Biochemist: A phenylalanine sits on a loop of our target, the endoribonuclease YoeB from Lachnospiraceae, facing an antibody Fv.

The target sequence is: MRNLMWQSDAWQEYLEFQSNKTMLKRINLLLKDVMRNGYDASYGKVELLKGDFTGYASIRIDQKNRIIFEADESMVVVIQCGNHYKDH

The starting Fv, numbered sequentially along each chain, is: VH: EVQLVESGGGLVRPGRSLRLSCTVSGFDFSYNHMSWVRQAPGKGLEWISFIRTKMRGGTKEYAASVKGRFTISRDDSKNIAYLQMNSLKTEDTAVYYCTRRLLKIGEEGGESLLDVWGQGTTVTVSS VL: DIQMTQSPSSLSASVGDRVTITCRTSQDISTRLAWYQQKPGKAPKLLIFDASSLQTGVPSRFSGSGSGTVFTLTISSLQPEDFAAYYCQQSRGNTLTFGQGTRLEIK

The two are predicted to dock like this:
């Protein structure tokens, strides 16, 4: 299972979900899956970003919210956790 | 406390070389992209280079004005970013800022931002 | 490369004034535009990203708007500490470009 690292802005976005039990449960489930499986995570359907953002991936939390991350064999780095401006 | 401290500036003759260093503290350097921006006396800002993290392959980008003459690099074990400047010209005279490159991804794509800046180091290229 | 043109190049204003600075781009960059403030002798400071999102710690009198090729920075009630140079930056892609800057002076 990979270690999990948060960029500071992503951590602040994650904290905004603490009062929403359903959403927090979903986010934690998705993060656990990514920590185990990296880009092969299946619960939220990993979407690989393209172009200038190749190497980053998106997982859907709900219609408007995403987790944006990168991963290798030992680490998951979360760069965003919440509302997105673009689908891929 | 987050700090970026540039060093290595000075007076050099055209055609010579100079290496700038950026010493980083207060955040995990190895997981952050780094950039250099310069500002000629009385002029605006010019982005000149950035280097990605090792996780993103350590890849580099350059502005056309310095491509082929300048090389950005990083030493994650020392928390230092470097700018090797070769074949210096008088038009390279500027304050050189080290910056942290922050990526934000949104609905219509992503953006690169420069969210942390050092105080700069002055390079003067004069015959 | 994407060219960035700011207007005006300089302006004078009084404390309490509403000030608007415009940035025009040579290509559609959607909302991928940032604004920076640089006080004399200091490094630039990020104010706004994604055209309209305020960076943490930036006073609410600063606001940004625009999309595509025309963007504005507005200071709703000018304060003495706001006299500085302001730069727009397109942030799309692997290269970055800045506008030429706008110098805001006290009158």
């Amino acid at each position: 299972m990979r270690n999990l690292m948060w960029q500071s802005d992503a951590w602040q976005e994650y904290l905004e979900f603490q009062s929403n039990k359903t959403m927090l449960k979903r986010i934690n489930l998705l993060l656990k899956d990514v920590m185990r499986n990296g880009y092969d995570a299946s619960y939220g359907k990993v979407e690989l970003l393209k172009g200038d953002f190749t190497g980053y991936a998106s997982i859907r939390i709900d219609q408007k919210n995403r987790i944006i991350f990168e991963a290798d064999e030992s680490m998951v780095v979360v760069i965003q956790c919440g509302n997105h401006y673009k689908d891929h | 406390e987050v700090q970026l401290v540039e060093s290595g500036g000075g007076l050099v003759r055209p055609g010579r070389s100079l290496r700038l260093s950026c010493t980083v503290s207060g955040f995990d350097f190895s997981y952050n992209h780094m950039s250099w921006v310069r500002q000629a006396p009385g002029k605006g800002l010019e982005w000149i280079s950035f280097i990605r993290t090792k996780m993103r392959g350590g890849t580099k980008e350059y502005a056309a004005s310095v491509k082929g003459r300048f090389t950005i690099s990083r030493d994650d074990s020392k928390n230092i970013a470097y700018l090797q400047m070769n074949s210096l010209k008088t038009e390279d005279t500027a304050v050189y800022y080290c910056t942290r490159r922050l990526l934000k991804i949104g609905e219509e794509g992503g953006e690169s931002l420069l969210d942390v800046w050092g105080q700069g180091t002055t390079v003067t290229v004069s015959s | 490369d994407i060219q960035m043109t700011q207007s005006p190049s300089s302006l004078s204003a009084s404390v309490g004034d509403r000030v608007t600075i415009t940035c025009r781009t040579s290509q559609d960059i959607s909302t991928r535009l940032a604004w920076y403030q640089q006080k004399p002798g200091k490094a630039p400071k990020l104010l706004i990203f994604d055209a309209s999102s305020l960076q943490t710690g930036v006073p609410s009198r600063f606001s940004g708007s625009g999309s595509g090729t025309v963007f504005t920075l507005t200071i709703s009630s000018l304060q003495p500490e706001d006299f500085a140079a302001y730069y727009c930056q397109q942030s799309r892609g692997n290269t970055l470009t800045f506008g030429q800057g706008t110098r805001l002076e006290i009158k």

Structural biologist: That residue is target F53. All structures and changes in binding here are computed, not measured.

Biochemist: What does heavy-chain L103I do in CDR-H3?

Structural biologist: It is predicted to be beneficial and becomes the incumbent, our best design so far. Both side chains rest against target F53 and Y56, so the contacts don't explain the gain; perhaps isoleucine's branching fits these rings better.

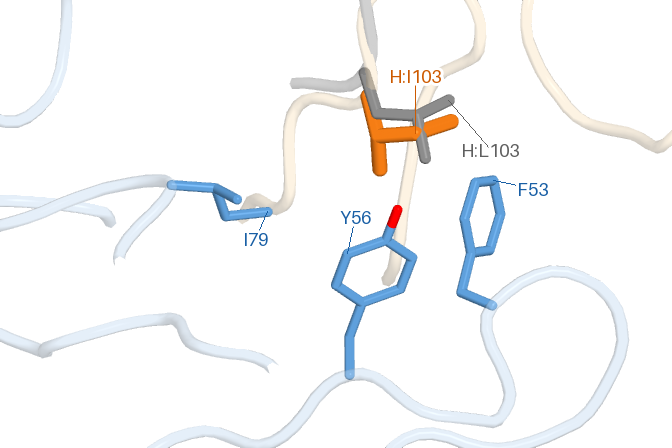
Heavy-chain L103I near target F53, Y56 and I79, with the old side chain gray, the new orange and target residues blue. Here and below, any dashes link polar atoms that lie close in one sampled model; only those that persist from model to model count as bonds in the text.

Biochemist: And heavy-chain K104L, next door?

Structural biologist: That candidate is far inferior by the score. The lysine only grazes target Q80, yet leucine leaves no reliably modelled complex. Charge may matter, since K104 pairs with target D9 in the starting design.

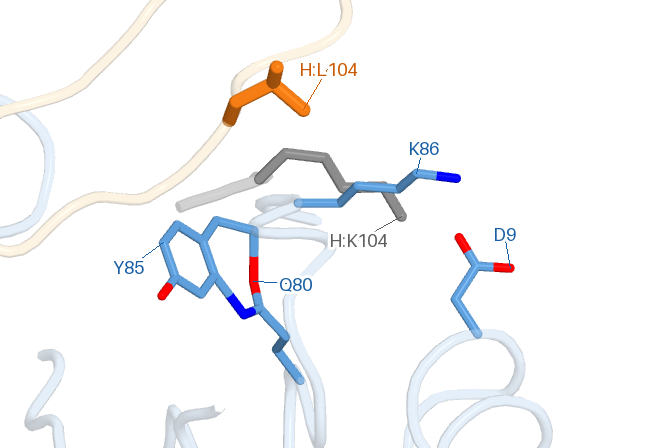
Heavy-chain K104L near target D9, Q80, Y85 and K86.

Biochemist: How about heavy-chain M55Y in CDR-H2?

Structural biologist: It is predicted to be strongly deleterious. Methionine lies across target E70, A71, D72, M75 and V77, mostly strand residues. With tyrosine the binding mode is uncertain; a rigid ring may not follow that surface as a flexible chain does.

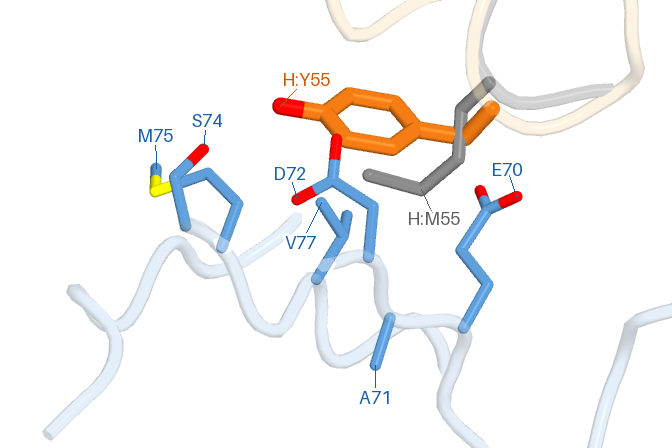
Heavy-chain M55Y near target E70, A71, D72, M75 and V77.

Biochemist: What of heavy-chain G110A in CDR-H3?

Structural biologist: By the score, it is much inferior. Glycine just brushes target F53. Alanine presses against that ring, but heavy-chain I105 loses its own contact there, suggesting that even a methyl group disturbs the loop's fit.

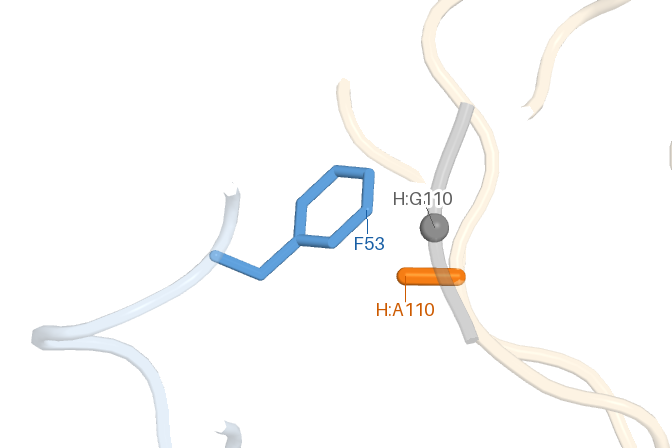
Heavy-chain G110A beside target F53.

Biochemist: And heavy-chain G110K?

Structural biologist: This too is predicted to be strongly deleterious. Lysine reaches target F53 and forms a salt bridge with D52, but the interface rearranges. Alongside some new contacts, heavy-chain I103 leaves F53, and heavy-chain Y31 and H33 lose hydrogen bonds to target Q7 and Y56. The loop probably needs glycine's smallness or flexibility.

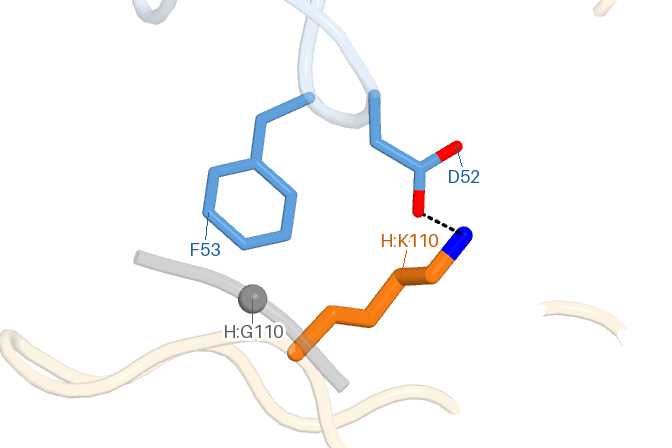
Heavy-chain G110K beside target D52 and F53.

Biochemist: Suppose heavy-chain M55Y comes with R56Y?

Structural biologist: The pair is far inferior by the score. In the incumbent, the arginine forms a salt bridge with target E70 and hydrogen-bonds to the backbone of T54 and G55. The candidate has no dependable pose, but neither does M55Y alone, so R56Y's share is unknown.

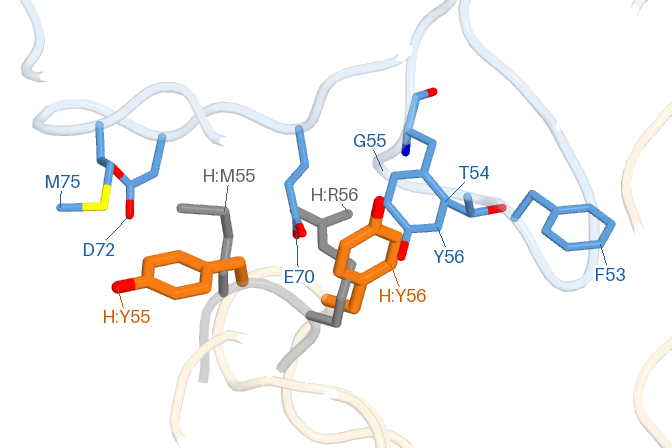
Heavy-chain R56Y and M55Y near target T54, G55, Y56, E70 and M75.

Biochemist: What happens with heavy-chain K104I?

Structural biologist: The prediction is strongly deleterious. As with leucine, a hydrocarbon replaces the charged side chain near target Q80, and the Fv cannot be placed with confidence.

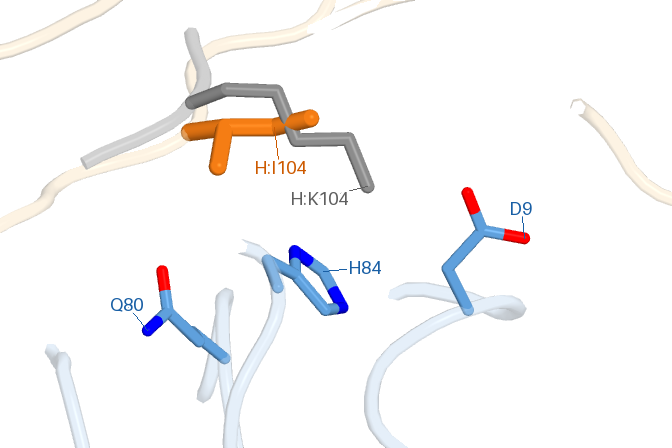
Heavy-chain K104I near target D9, Q80 and H84.

Biochemist: And the small, polar heavy-chain K104S?

Structural biologist: It is also far inferior by the score. Serine hydrogen-bonds to target H84, and other Fv residues gain contacts with target I79, H84 and Y85. Those gains don't explain the decline, though the missing charge might.

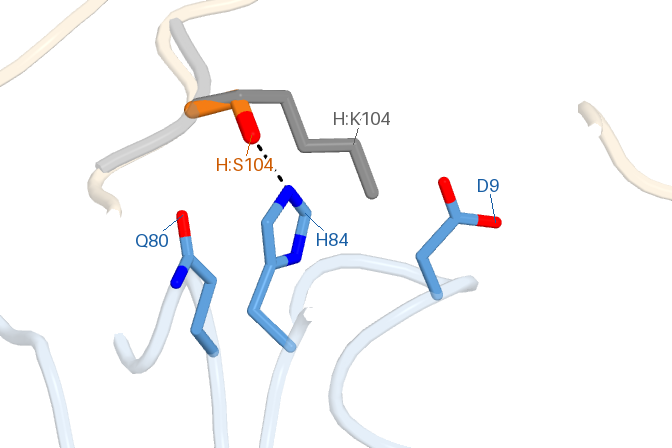
Heavy-chain K104S near target D9, Q80 and H84.

Biochemist: What about heavy-chain Y31K in CDR-H1 with light-chain G93Q in CDR-L3?

Structural biologist: Together they are predicted to be strongly deleterious. Lysine keeps tyrosine's contacts with target M5, V77 and Q7 and adds M75, while glutamine, like glycine, hardly meets target D52. However, heavy-chain D28 leaves M5, and light-chain N94 loses a hydrogen bond to D52. Either substitution could be responsible.

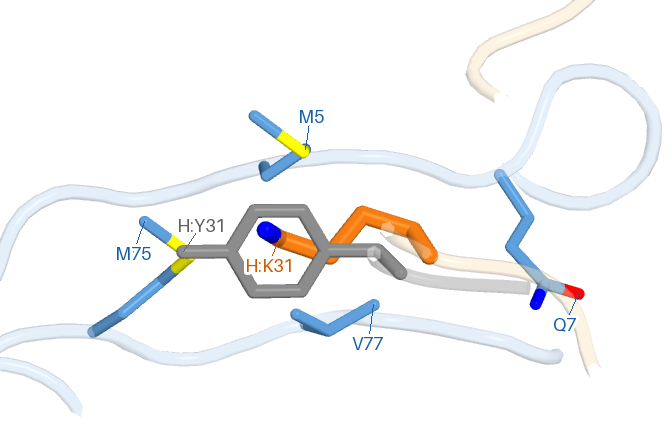
Heavy-chain Y31K near target M5, Q7, M75 and V77.

Biochemist: And heavy-chain I105R with light-chain N94L?

Structural biologist: The score rates that candidate far inferior. Isoleucine nestles among target L49, F53 and I68, while asparagine hydrogen-bonds to target D52. No trustworthy pose emerges. Charge in a hydrophobic patch and the loss of a polar side chain are both plausible causes.

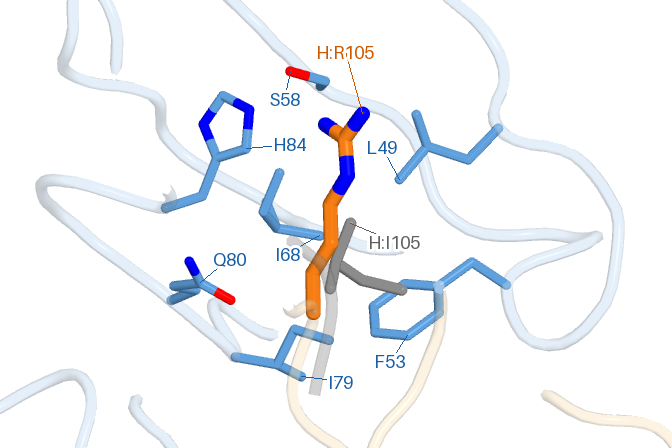
Heavy-chain I105R near target L49, F53, I68 and Q80.

Biochemist: How does heavy-chain E107Y fare in CDR-H3?

Structural biologist: It is predicted to be neutral, so the incumbent stays. Glutamate leans on target K86, whereas tyrosine leans on Y85, apparently an even trade along that loop.

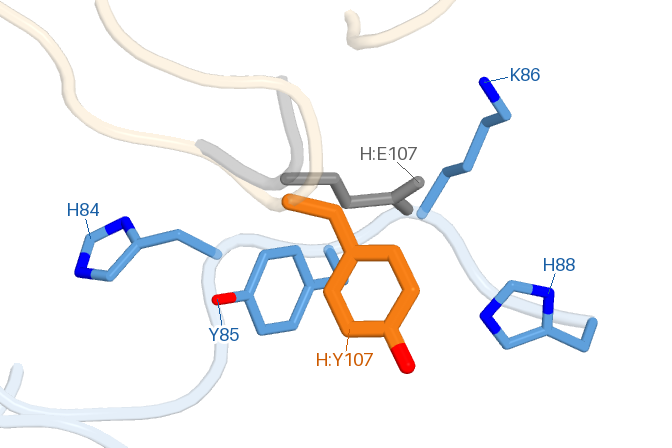
Heavy-chain E107Y near target H84, Y85 and K86.

Biochemist: And heavy-chain K104W?

Structural biologist: It is inferior by the score, though less severely than the other substitutions there. Tryptophan makes fuller contact with target Q80 than lysine does, which may partly offset the lost charge.

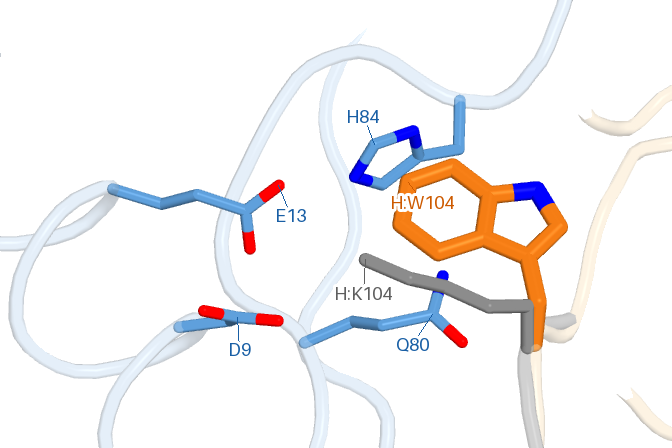
Heavy-chain K104W near target D9, E13, Q80 and H84.

Biochemist: What does heavy-chain I105L do?

Structural biologist: It is predicted to be strongly deleterious. Leucine retains target L49, F53 and I68 and the backbone hydrogen bond to Q80, and adds Y56. The contacts don't account for the result; isoleucine's branching may suit the patch or steady the loop.

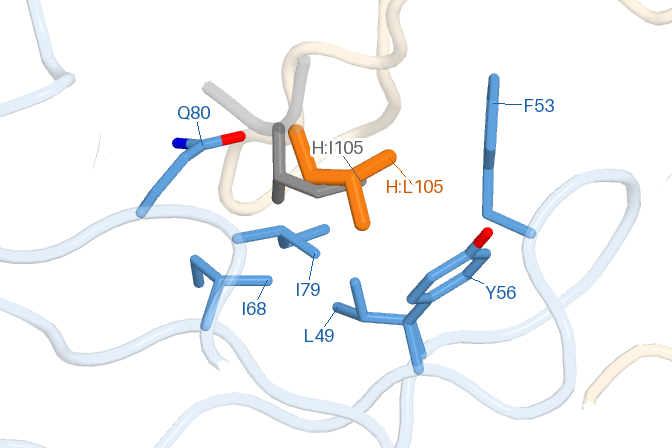
Heavy-chain I105L among target L49, F53, Y56, I68 and Q80.

Biochemist: And light-chain G93K?

Structural biologist: This candidate is superior by the score and becomes the incumbent, retaining heavy-chain I103. Where glycine scarcely reaches target D52, lysine lies against it and forms a salt bridge, a likely source of the gain. Light-chain N94 shifts a hydrogen bond to D52's backbone, and heavy-chain R56 leaves target Y56.

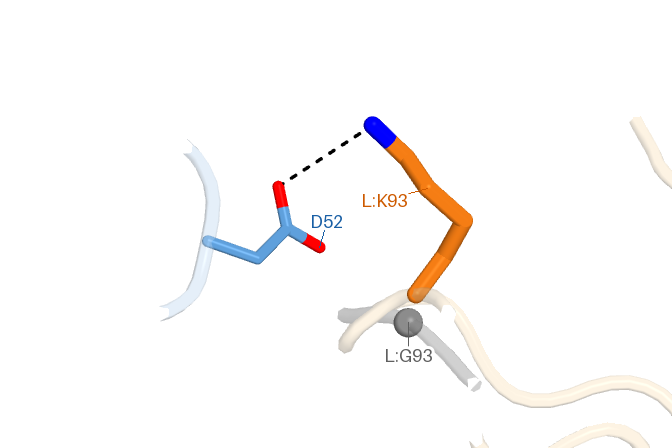
Light-chain G93K beside target D52.

Biochemist: What about heavy-chain N32E in CDR-H1 with light-chain N94S?

Structural biologist: The combination is predicted to be strongly deleterious. Glutamate loses asparagine's faint contact with target Q7, while serine still hydrogen-bonds to target D52. Elsewhere, heavy-chain Y31 loses its bond to Q7, light-chain D50 its salt bridge with target K86, and light-chain K93 its snug fit against D52. The two substitutions' effects can't be separated.

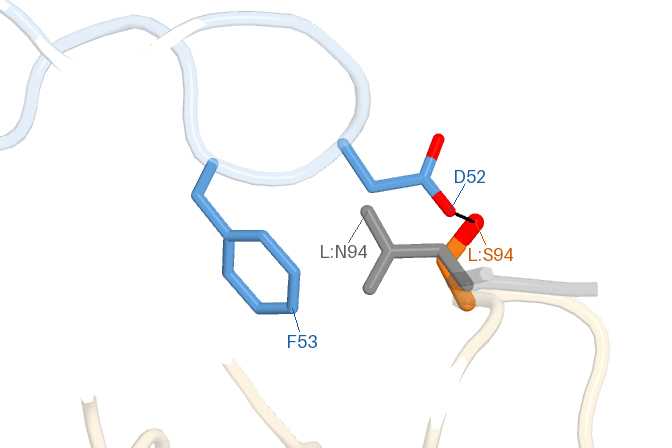
Light-chain N94S beside target D52 and F53.

Biochemist: And light-chain S52R in CDR-L2 with R92Y in CDR-L3?

Structural biologist: The prediction is neutral, and neither is kept. Both positions are peripheral: the new arginine skims target H88 instead of K86, and tyrosine skims target F53 but no longer D52. Light-chain D50 and K93 lose their salt bridges, so the contacts leave the unchanged outcome unexplained.

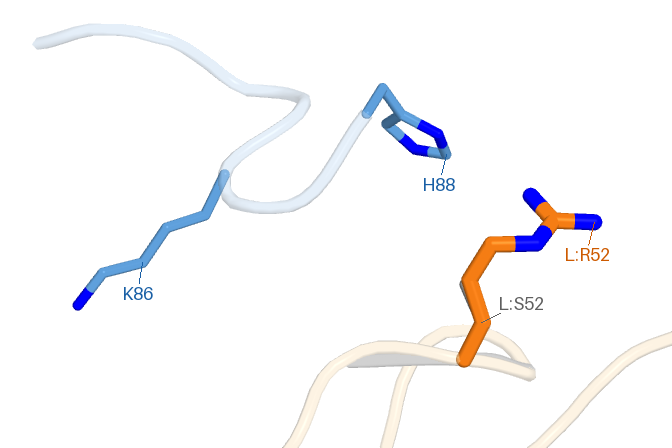
Light-chain S52R near target K86 and H88.

Biochemist: What of heavy-chain N32R with G106S?

Structural biologist: They are predicted to be beneficial, and both join the incumbent. Arginine touches target Q7 as lightly as asparagine does, and serine brushes target Y85 as well as H84. Heavy-chain I103 gains target I79, while heavy-chain R56 loses a hydrogen bond to target G55. CDR-H3 may settle better, but neither substitution can be credited alone.

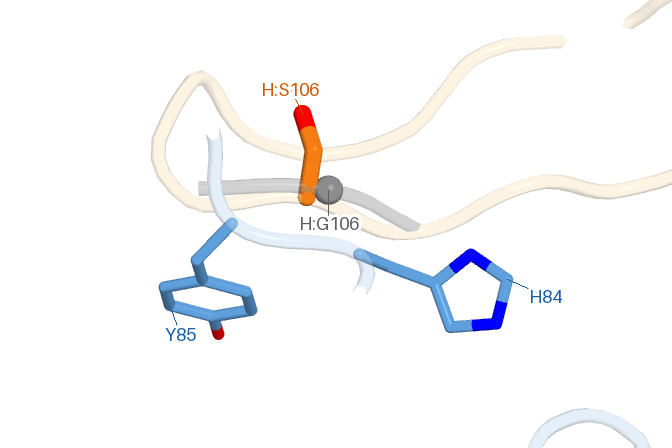
Heavy-chain G106S near target H84 and Y85.

Biochemist: And heavy-chain E107R?

Structural biologist: It is level with the incumbent by the score and is not adopted. Arginine keeps glutamate's contact with target Y85 and hydrogen-bonds to K86's backbone, but approaches the like-charged target R66. Heavy-chain R56 regains its bond to target G55, while light-chain D50 loses one to K86. These effects may cancel.

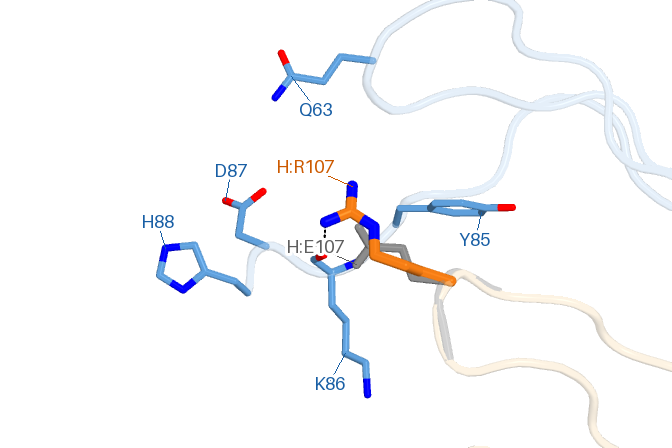
Heavy-chain E107R near target Y85, K86, D87 and H88.

Biochemist: Which design is best overall?

Structural biologist: The one carrying heavy-chain N32R, L103I and G106S with light-chain G93K. It is far superior to the start by the score, and its interface is confidently predicted.

Its sequence is: VH: EVQLVESGGGLVRPGRSLRLSCTVSGFDFSYRHMSWVRQAPGKGLEWISFIRTKMRGGTKEYAASVKGRFTISRDDSKNIAYLQMNSLKTEDTAVYYCTRRLIKISEEGGESLLDVWGQGTTVTVSS VL: DIQMTQSPSSLSASVGDRVTITCRTSQDISTRLAWYQQKPGKAPKLLIFDASSLQTGVPSRFSGSGSGTVFTLTISSLQPEDFAAYYCQQSRKNTLTFGQGTRLEIK

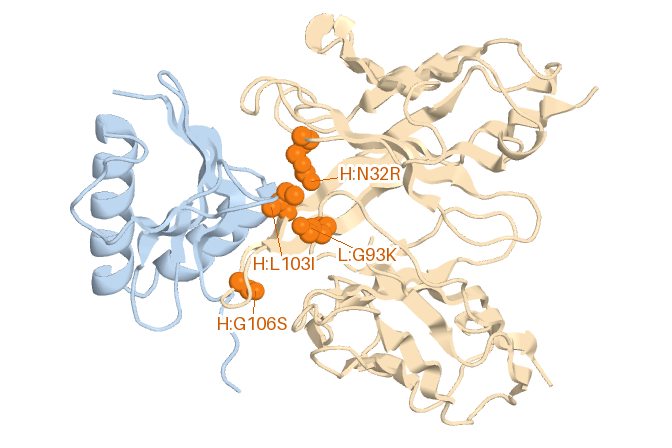
The whole final complex, with the target pale blue, the binder pale orange and side chains that differ from the start as orange spheres.

Biochemist: So what does this target want from a binder?

Structural biologist: The predictions favor isoleucines at heavy-chain 103 and 105, covering the hydrophobic patch of target L49, F53, Y56, I68 and I79. Flexible heavy-chain M55 and aromatic Y31 cover the strand surface around target M5, M75 and V77, and heavy-chain H33 hydrogen-bonds to target Y56.

Around that core, they favor complementary charges: heavy-chain R56 for target E70, light-chain D50 for target K86, and light-chain K93, beside the hydrogen-bonding N94, for target D52. Heavy-chain 107 tolerates glutamate, tyrosine or arginine.

They argue against tyrosine at heavy-chain 55, leucine at 105, and replacing heavy-chain K104 or G110, even though those two touch the target only lightly and some replacements add contacts.